User: The target is a tetratricopeptide repeat protein from Actinomycetes.

Target sequence: MLLWPIRWRTPRAAIDLGDRLSSRGDLDGALRAFQRAMDSNDYHCRPGGAWWMANLLKRQGDRDAAQACYQRAIDSRHEAWAPRAATDLADMLIEQGHTAMACSYYQLAITYGDPANPDSIWARRAQERLDALLARPDD

Starting nanobody binder, numbered sequentially: EVQLVESGGGLVQTGDSLRLSCAASGSIASFDLTAWFRQAPGKQRELVARVDNLGRTNYADFAKVRFTISRDTAKQTVYLQMSSLRPEDTAVYYCAVLFDFGLYWGQGTQVTVSS

The predicted pose of the binder on its target:
């Protein structure tokens, strides 16, 4: 196996390519690049790719597909991507009026990310948003 | 599905202590979140204290020194121990739970702190 041609096809390179293609408006190319990262065995890039794809699908208005991709990142239990994806999915559910479900995903972000950890900015954000939601009257 | 009953409220004096109880109809160890909120007349409901399914706690700034949340899994009861009570702590106190994608509230218990 030749190391040189494979190195620039790494899962991290696929994420970087997807980001660049998205910035240029090549959305089909970006989706394919993120899919390569999601299909990899890389511990960091598989959930990272799922998050990147979810974000792009959300921007395209495909909320069902975005939710499925966010859920893949959440299910990875990755210490950074799972809390981030759970927070973003909860935000999207709020926009759809699914408040109780969103509260559960904010709590998952808090649980997986630990808001006392200074690197867990998404867990802290999720805690702030959950607390604000629970402070509001139900109807 | 989950029923919550708060108790332990009442009329007390400034500086007193009080323990609120929240009895749950389900297994409190399985709840994703249990929290105490309070609502004073004419004000919005606000977080007092919370505990997650890992036992980690968090407190509002006004409660951080004076209040303690705890759980008794044998009695399926969550407590709020309040110390050094002040008139501004006067409110209805509510227990809240997140479980199985549902949000559940108790009916509340009144705490009144006189000068």
């Amino acid at each position: 196996m030749l190391l040189w041609p494979i190195r620039w096809r790494t899962p991290r390179a696929a994420i970087d390519l997807g980001d660049r293609l998205s910035s240029r408006g090549d959305l089909d190319g970006a989706l394919r690049a993120f899919q390569r990262a999601m299909d990899s065995n890389d511990y960091h890039c598989r959930p990272g790719g799922a998050w990147w794809m979810a974000n792009l699908l959300k921007r395209q208005g495909d909320r069902d597909a975005a939710q499925a991709c966010y859920q893949r990142a959440i299910d990875s239990r990755h210490e950074a991507w799972a809390p981030r994806a759970a927070t973003d999915l909860a935000d999207m559910l709020i926009e759809q009026g699914h408040t109780a479900m969103a509260c559960s995903y904010y709590q998952l972000a808090i649980t997986y990310g630990d808001p006392a950890n200074p690197d867990s900015i998404w867990a802290r954000r999720a805690q702030e948003r959950l607390d604000a939601l629970l402070a509001r009257p139900d109807d | 599905e989950v029923q919550l009953v708060e108790s332990g409220g009442g009329l007390v004096q400034t500086g007193d202590s009080l323990r609120l109880s929240c009895a749950a109809s389900g297994s409190i160890a399985s709840f994703d979140l249990t929290a105490w909120f309070r609502q004073a007349p004419g004000k919005q409901r606000e977080l007092v204290a919370r505990v997650d399914n890992l036992g980690r706690t968090n407190y509002a700034d006004f409660a951080k020194v004076r209040f303690t949340i705890s759980r008794d899994t044998a009695k399926q009861t969550v407590y709020l121990q309040m110390s050094s009570l002040r008139p501004e702590d006067t409110a209805v106190y509510y227990c809240a739970v997140l479980f199985d994608f549902g949000l559940y509230w108790g009916q509340g218990t009144q705490v009144t702190v006189s000068s």

Reply: Every structure and binding outcome discussed here is computed, not measured.

User: What does Arg56→Leu + Asn58→Asp do in the binder's CDR2?

Reply: Predicted affinity is much lower, so the starting design stays. Arg56 hydrogen-bonds to the backbone of target Ile110 and Thr111 and forms a salt bridge with Asp114, while Asn58 only grazes Gln127. The mutant has no reliable pose, plausibly because leucine cannot supply arginine's bonds, though Asp58 may contribute.

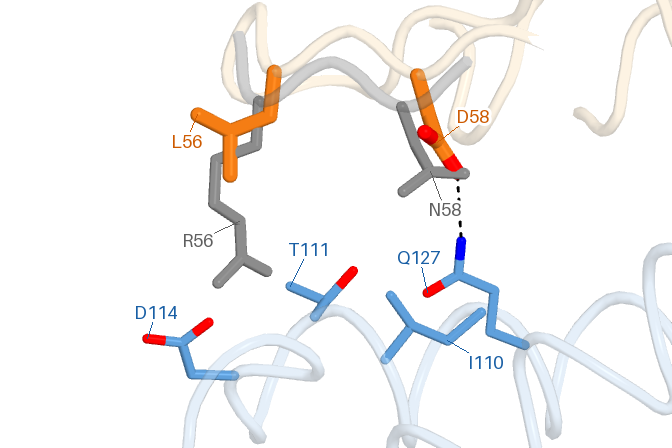
Arg56→Leu + Asn58→Asp near Ile110, Thr111, Asp114 and Gln127, with old side chains gray, new ones orange and target residues blue. Only one of the repeated predictions is pictured each time, with dashes for its possible hydrogen bonds; some don't hold up in repeat predictions, and the text doesn't count them.

User: And Leu54→Asn + Asn58→Tyr?

Reply: This is a large predicted loss. Leu54 rests against target Thr111, and Asn58 contributes little contact. The mutant cannot be placed with confidence, and the old contacts do not reveal which mutation matters.

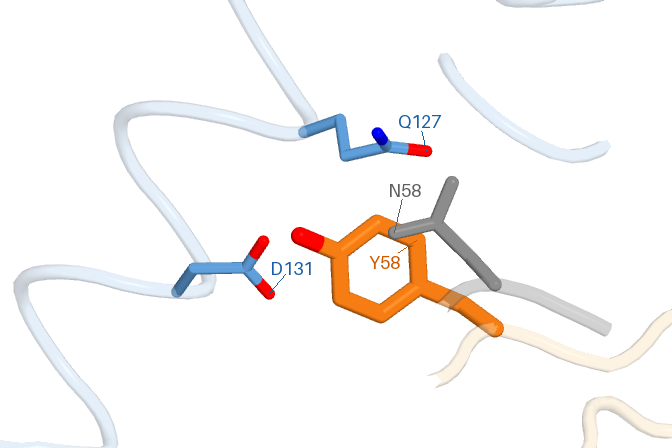
Asn58→Tyr beside target Gln127 and Asp131.

User: What about Leu33→Phe + Leu54→Ile?

Reply: Predicted binding is sharply reduced, with no trustworthy pose. Leu33, in CDR1, lies against target Gln107, and Leu54 against Thr111. Both replacements remain hydrophobic, so shape may be the problem, whether from the bulky ring or isoleucine's branching.

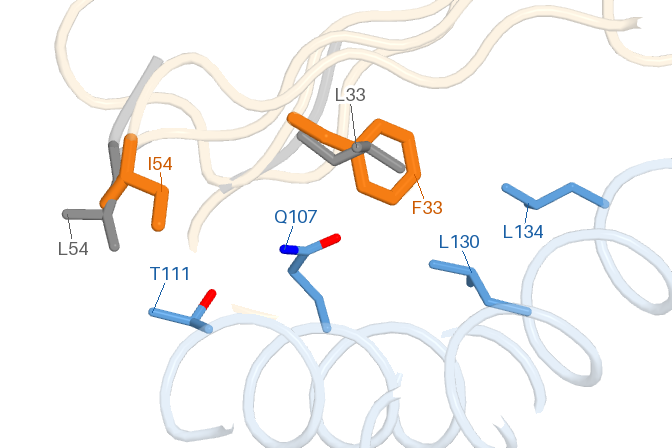
Leu33→Phe + Leu54→Ile with target Gln107, Thr111, Leu130 and Leu134.

User: How does Arg50→Gly + Arg56→Ser fare?

Reply: It is a far poorer predicted binder. These CDR2 arginines form salt bridges with target Asp131 and Asp114, respectively. Glycine and serine have neither the charge nor the reach, which probably explains why no convincing complex emerges.

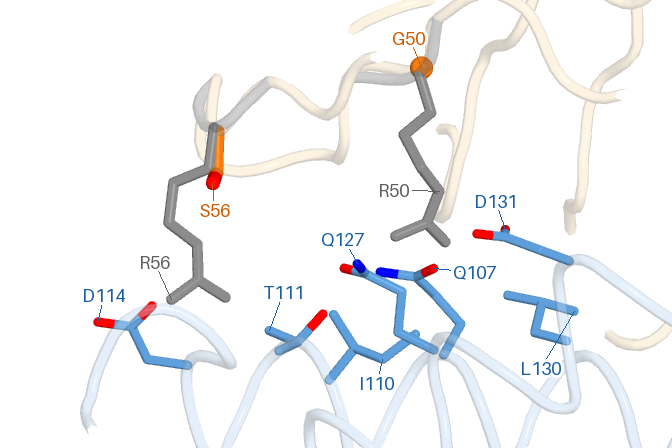
Arg50→Gly + Arg56→Ser laid onto the earlier pose, near target Ile110, Thr111, Asp114 and Asp131.

User: What happens with Leu98→Ile in CDR3?

Reply: Predicted affinity is higher, making this the best design so far. Isoleucine keeps leucine's packing against target Cys103 and Leu130 and adds Ser104. Nearby, binder Phe101 gains a backbone hydrogen bond to Ser104 while losing contact with Met101. Branching closer to the backbone seems to seat the loop better on this helix.

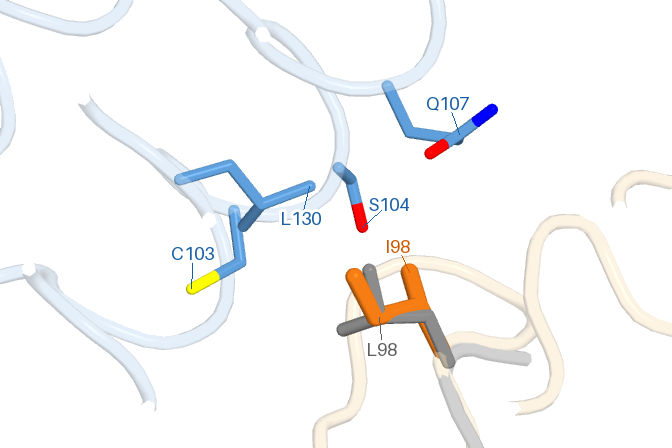
Leu98→Ile among target Cys103, Ser104, Gln107 and Leu130.

User: With Ile98 in place, what about Leu103→Lys?

Reply: Predicted binding is greatly reduced, and the pose becomes uncertain. The binder's Leu103, also in CDR3, packs against target Leu134. Lysine likely fares badly because it brings a charge into a hydrophobic contact.

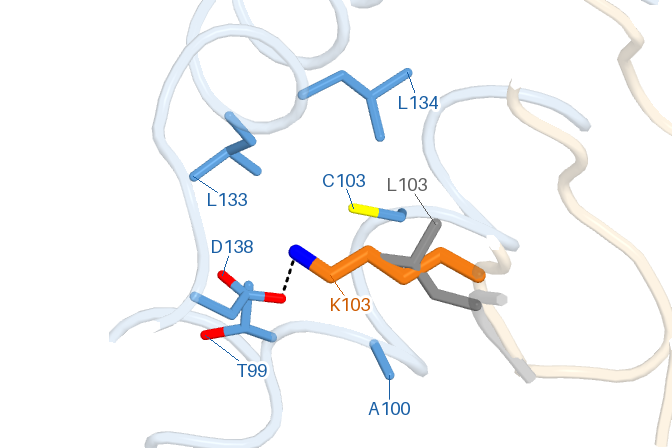
Leu103→Lys near target Ala100, Cys103, Leu133 and Leu134.

User: And Ile98→Pro?

Reply: The result is a large predicted loss. Ile98 nestles against target Cys103, Ser104 and Leu130, whereas the proline mutant has no dependable pose. Proline offers less reach and restricts the backbone, so it may distort the base of CDR3.

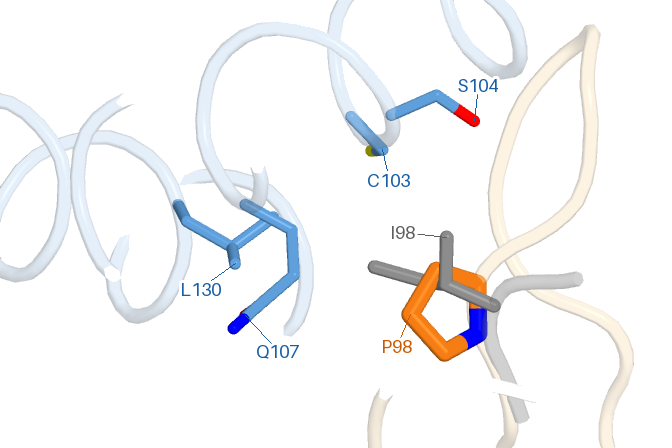
Ile98→Pro laid onto the earlier pose, beside target Cys103, Ser104, Gln107 and Leu130.

User: What does Leu33→Met + Leu103→Val do?

Reply: Predicted binding is improved, and both mutations carry forward. Met33 lies against target Gln107 just as leucine does. Val103 keeps the Leu134 contact and adds Ala100 and Cys103, suggesting that a compact hydrophobic side chain fits more snugly, although Met33 may share the credit.

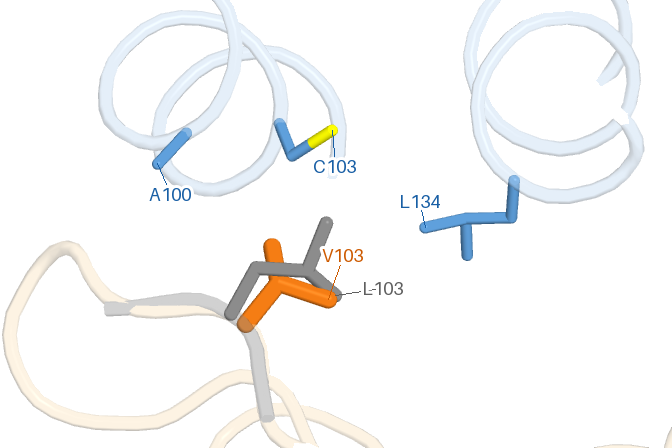
Leu103→Val with target Ala100, Cys103 and Leu134.

User: How about Asp52→Ser + Asn53→Ile in CDR2?

Reply: This is a better predicted binder and becomes the best design so far. Asp52 only brushes target Gln107 and Thr111, whereas Ser52 packs against Thr111. Position 53 hardly meets Thr111 either way. Elsewhere, binder Met33 gains contact with Leu134 and Gln44 with Ala135, Arg50 shifts from Gln127 to Ile110, and Arg56 loses its bond to the Ile110 backbone. A small, uncharged serine may let the loop settle, but its effect is not isolated.

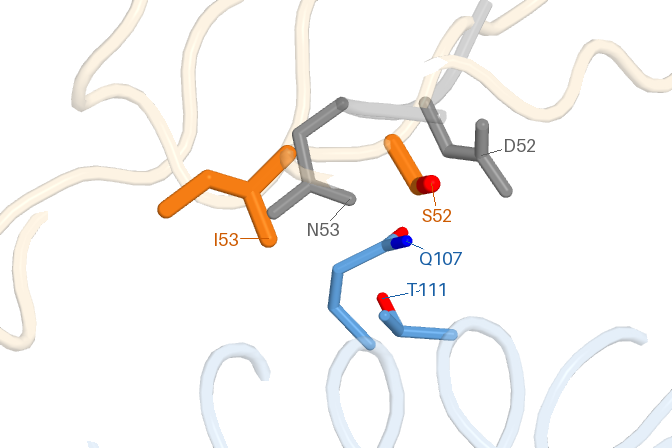
Asp52→Ser + Asn53→Ile near target Gln107 and Thr111.

User: What does Asn58→Tyr do alone on this design?

Reply: Predicted binding is essentially unchanged, so Asn58 stays. Asparagine skims target Ile110, Pro115 and Gln127. Tyrosine packs against the first two and hydrogen-bonds to Asp114, while binder Arg50 gains a hydrogen bond to Gln127. Why these additions bring no benefit is unclear.

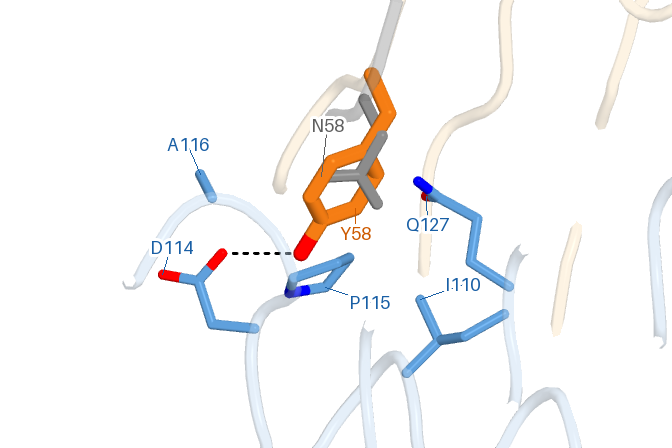
Asn58→Tyr near target Ile110, Asp114, Pro115 and Gln127.

User: And Phe101→Gln + Gly102→His in CDR3?

Reply: Predicted affinity is far lower. Phe101 covers target Met101, Ser104 and Tyr105, but glutamine misses Tyr105. Gly102 grazes Ala100 and Ser104, His102 only Ala100, and binder Arg50 loses contact with Ile110. Losing the aromatic packing is a plausible cause, though histidine could also hurt.

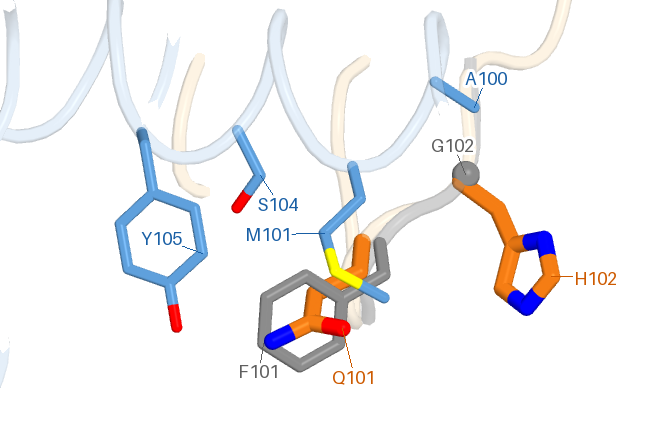
Phe101→Gln + Gly102→His with target Ala100, Met101, Ser104 and Tyr105.

User: What about Arg50→Tyr + Leu54→Trp?

Reply: It gives a large predicted loss and no credible pose. Arg50 packs against target Ile110 and pairs with Asp131, while Leu54 now touches Thr111 and Tyr112. Tyrosine cannot form that salt bridge, and tryptophan may crowd the loop.

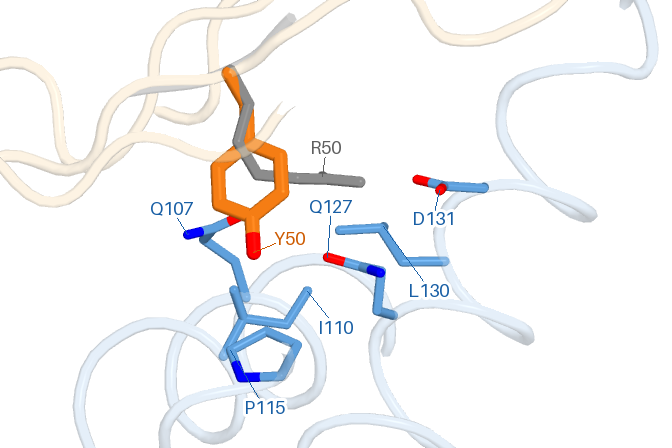
Arg50→Tyr laid onto the earlier pose, near target Ile110, Gln127 and Asp131.

User: How does Asp32→Val + Ser52→Gln fare?

Reply: This mutant is a much poorer predicted binder. In CDR1, Val32 packs against target Gln107, which Asp32 only brushes. Gln52 keeps serine's Thr111 contact, and binder Arg56 regains its bond to the Ile110 backbone. These contacts do not explain the loss.

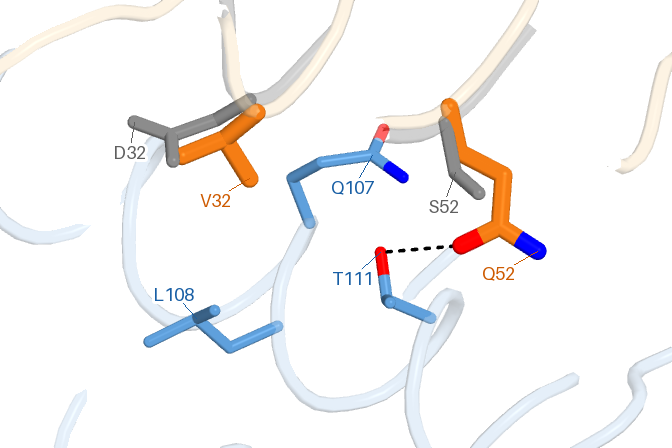
Asp32→Val + Ser52→Gln beside target Gln107, Leu108 and Thr111.

User: And Arg56→Pro + Val103→Ala?

Reply: Predicted binding is heavily reduced, with no reliable placement. In the best design so far, Arg56 hydrogen-bonds to the target's Thr111 backbone, and Val103 packs against Ala100, Cys103 and Leu134. Proline cannot donate that bond and alanine fills less space, so both sites may suffer.

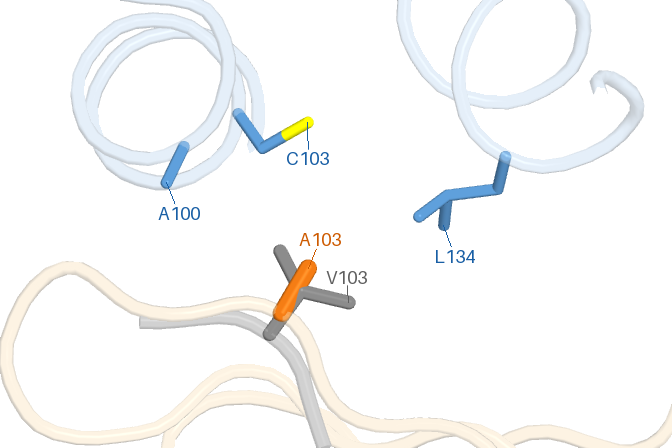
Val103→Ala among target Ala100, Cys103 and Leu134.

User: What happens with Leu54→Asn + Gly102→Asn?

Reply: There is a predicted gain, and both mutations are kept. Asn54 gives up leucine's contact with target Tyr112 but stays against Thr111 and hydrogen-bonds to its backbone. Binder Ser52 trades Thr111 packing for a hydrogen bond to Gln107. Asn102, like glycine, only skims Ala100 and Ser104. The new polar bonds may be responsible, yet Asn54 also appears in the earlier loss with Tyr58, so its value seems to depend on context.

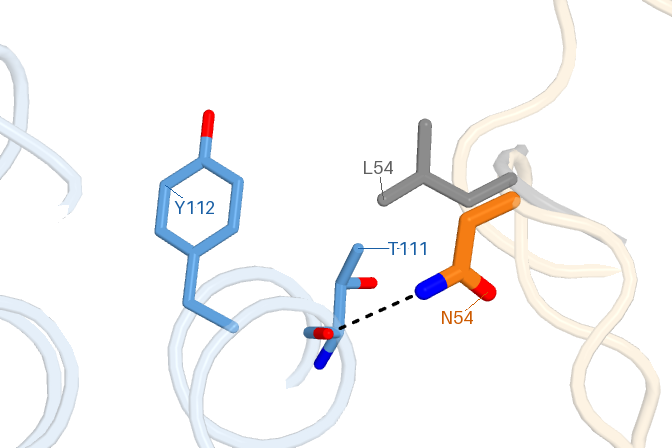
Leu54→Asn beside target Thr111 and Tyr112.

User: What about Arg56→His + Ile98→Glu?

Reply: Predicted affinity is much lower, and no clear pose emerges. Here Arg56 bonds to the backbone of target Ile110 and Thr111 and pairs with Asp114, which a shorter, mostly neutral histidine is unlikely to match. Glutamate would put a charge where Ile98 meets Cys103, Ser104 and Leu130. Either could be enough.

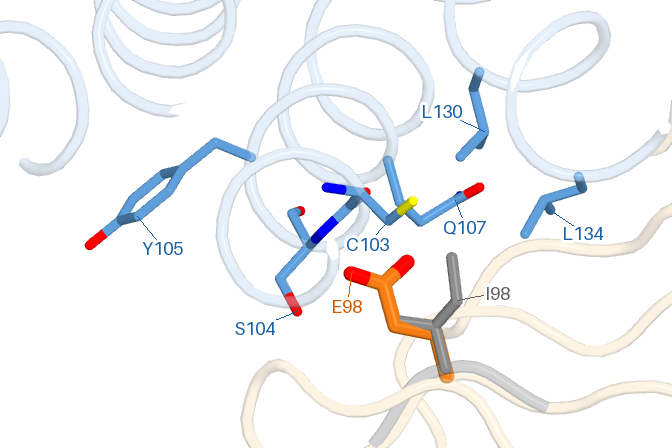
Ile98→Glu laid onto the earlier pose, near target Cys103, Ser104 and Leu130.

User: And Ser52→Asp + Asn102→Arg?

Reply: This is a large predicted loss. Asp52 lacks serine's hydrogen bond to target Gln107, only grazing it and Thr111, while Arg102 remains as peripheral as asparagine. Binder Asn54 loses its bond to the Thr111 backbone, Gln44 leaves Ala135, and Arg50 moves from Ile110 to Gln127, to which Asn58 now hydrogen-bonds. Aspartate may unsettle CDR2, though Arg102 cannot be ruled out.

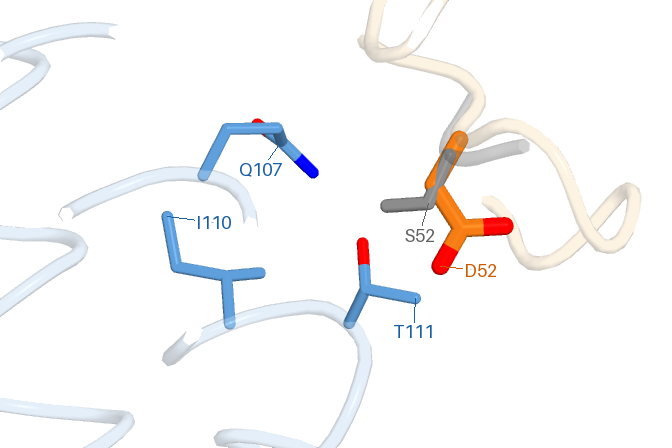
Ser52→Asp near target Gln107, Ile110 and Thr111.

User: Which design is best overall, and what does this target want from a binder?

Reply: The best carries Leu33→Met + Asp52→Ser + Asn53→Ile + Leu54→Asn + Leu98→Ile + Gly102→Asn + Leu103→Val. It has a confidently modelled interface and far higher predicted affinity than the start.

Final sequence: EVQLVESGGGLVQTGDSLRLSCAASGSIASFDMTAWFRQAPGKQRELVARVSINGRTNYADFAKVRFTISRDTAKQTVYLQMSSLRPEDTAVYYCAVIFDFNVYWGQGTQVTVSS

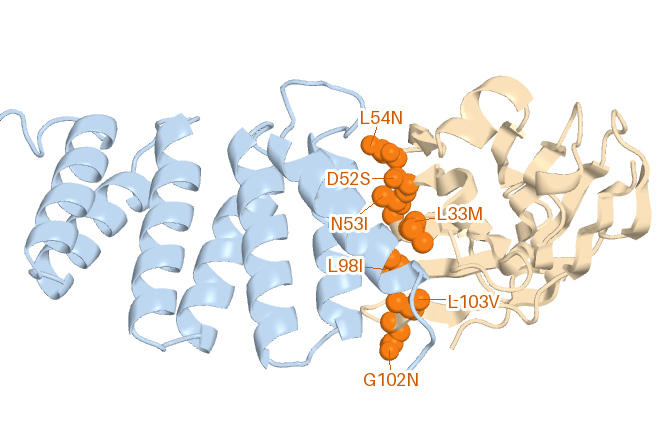
The final complex, with the target pale blue, the binder pale orange and side chains that differ from the start as orange spheres.

The predictions favor hydrophobic CDR3 side chains against the target's helices: branched Ile98 and Val103 over Cys103, Leu130 and Leu134, and aromatic Phe101 against Met101, Ser104 and Tyr105. Binder Met33, Phe37 and Trp105 also surround target Leu134, while framework Arg45 hydrogen-bonds to the backbone of Leu134 and Arg136.

In CDR2, they favor Arg50 and Arg56, paired with target Asp131 and Asp114, alongside small polar Ser52 and Asn54, bonded to Gln107 and the Thr111 backbone. Every mutant replacing either arginine is a much poorer predicted binder, although each carries a second mutation. Extra contacts from position 58 bring no predicted gain.

The clearest things to avoid are proline at binder position 98 and lysine at 103. Paired mutations also caution against a charge at 98, losing the ring at 101, and larger or acidic side chains at 52.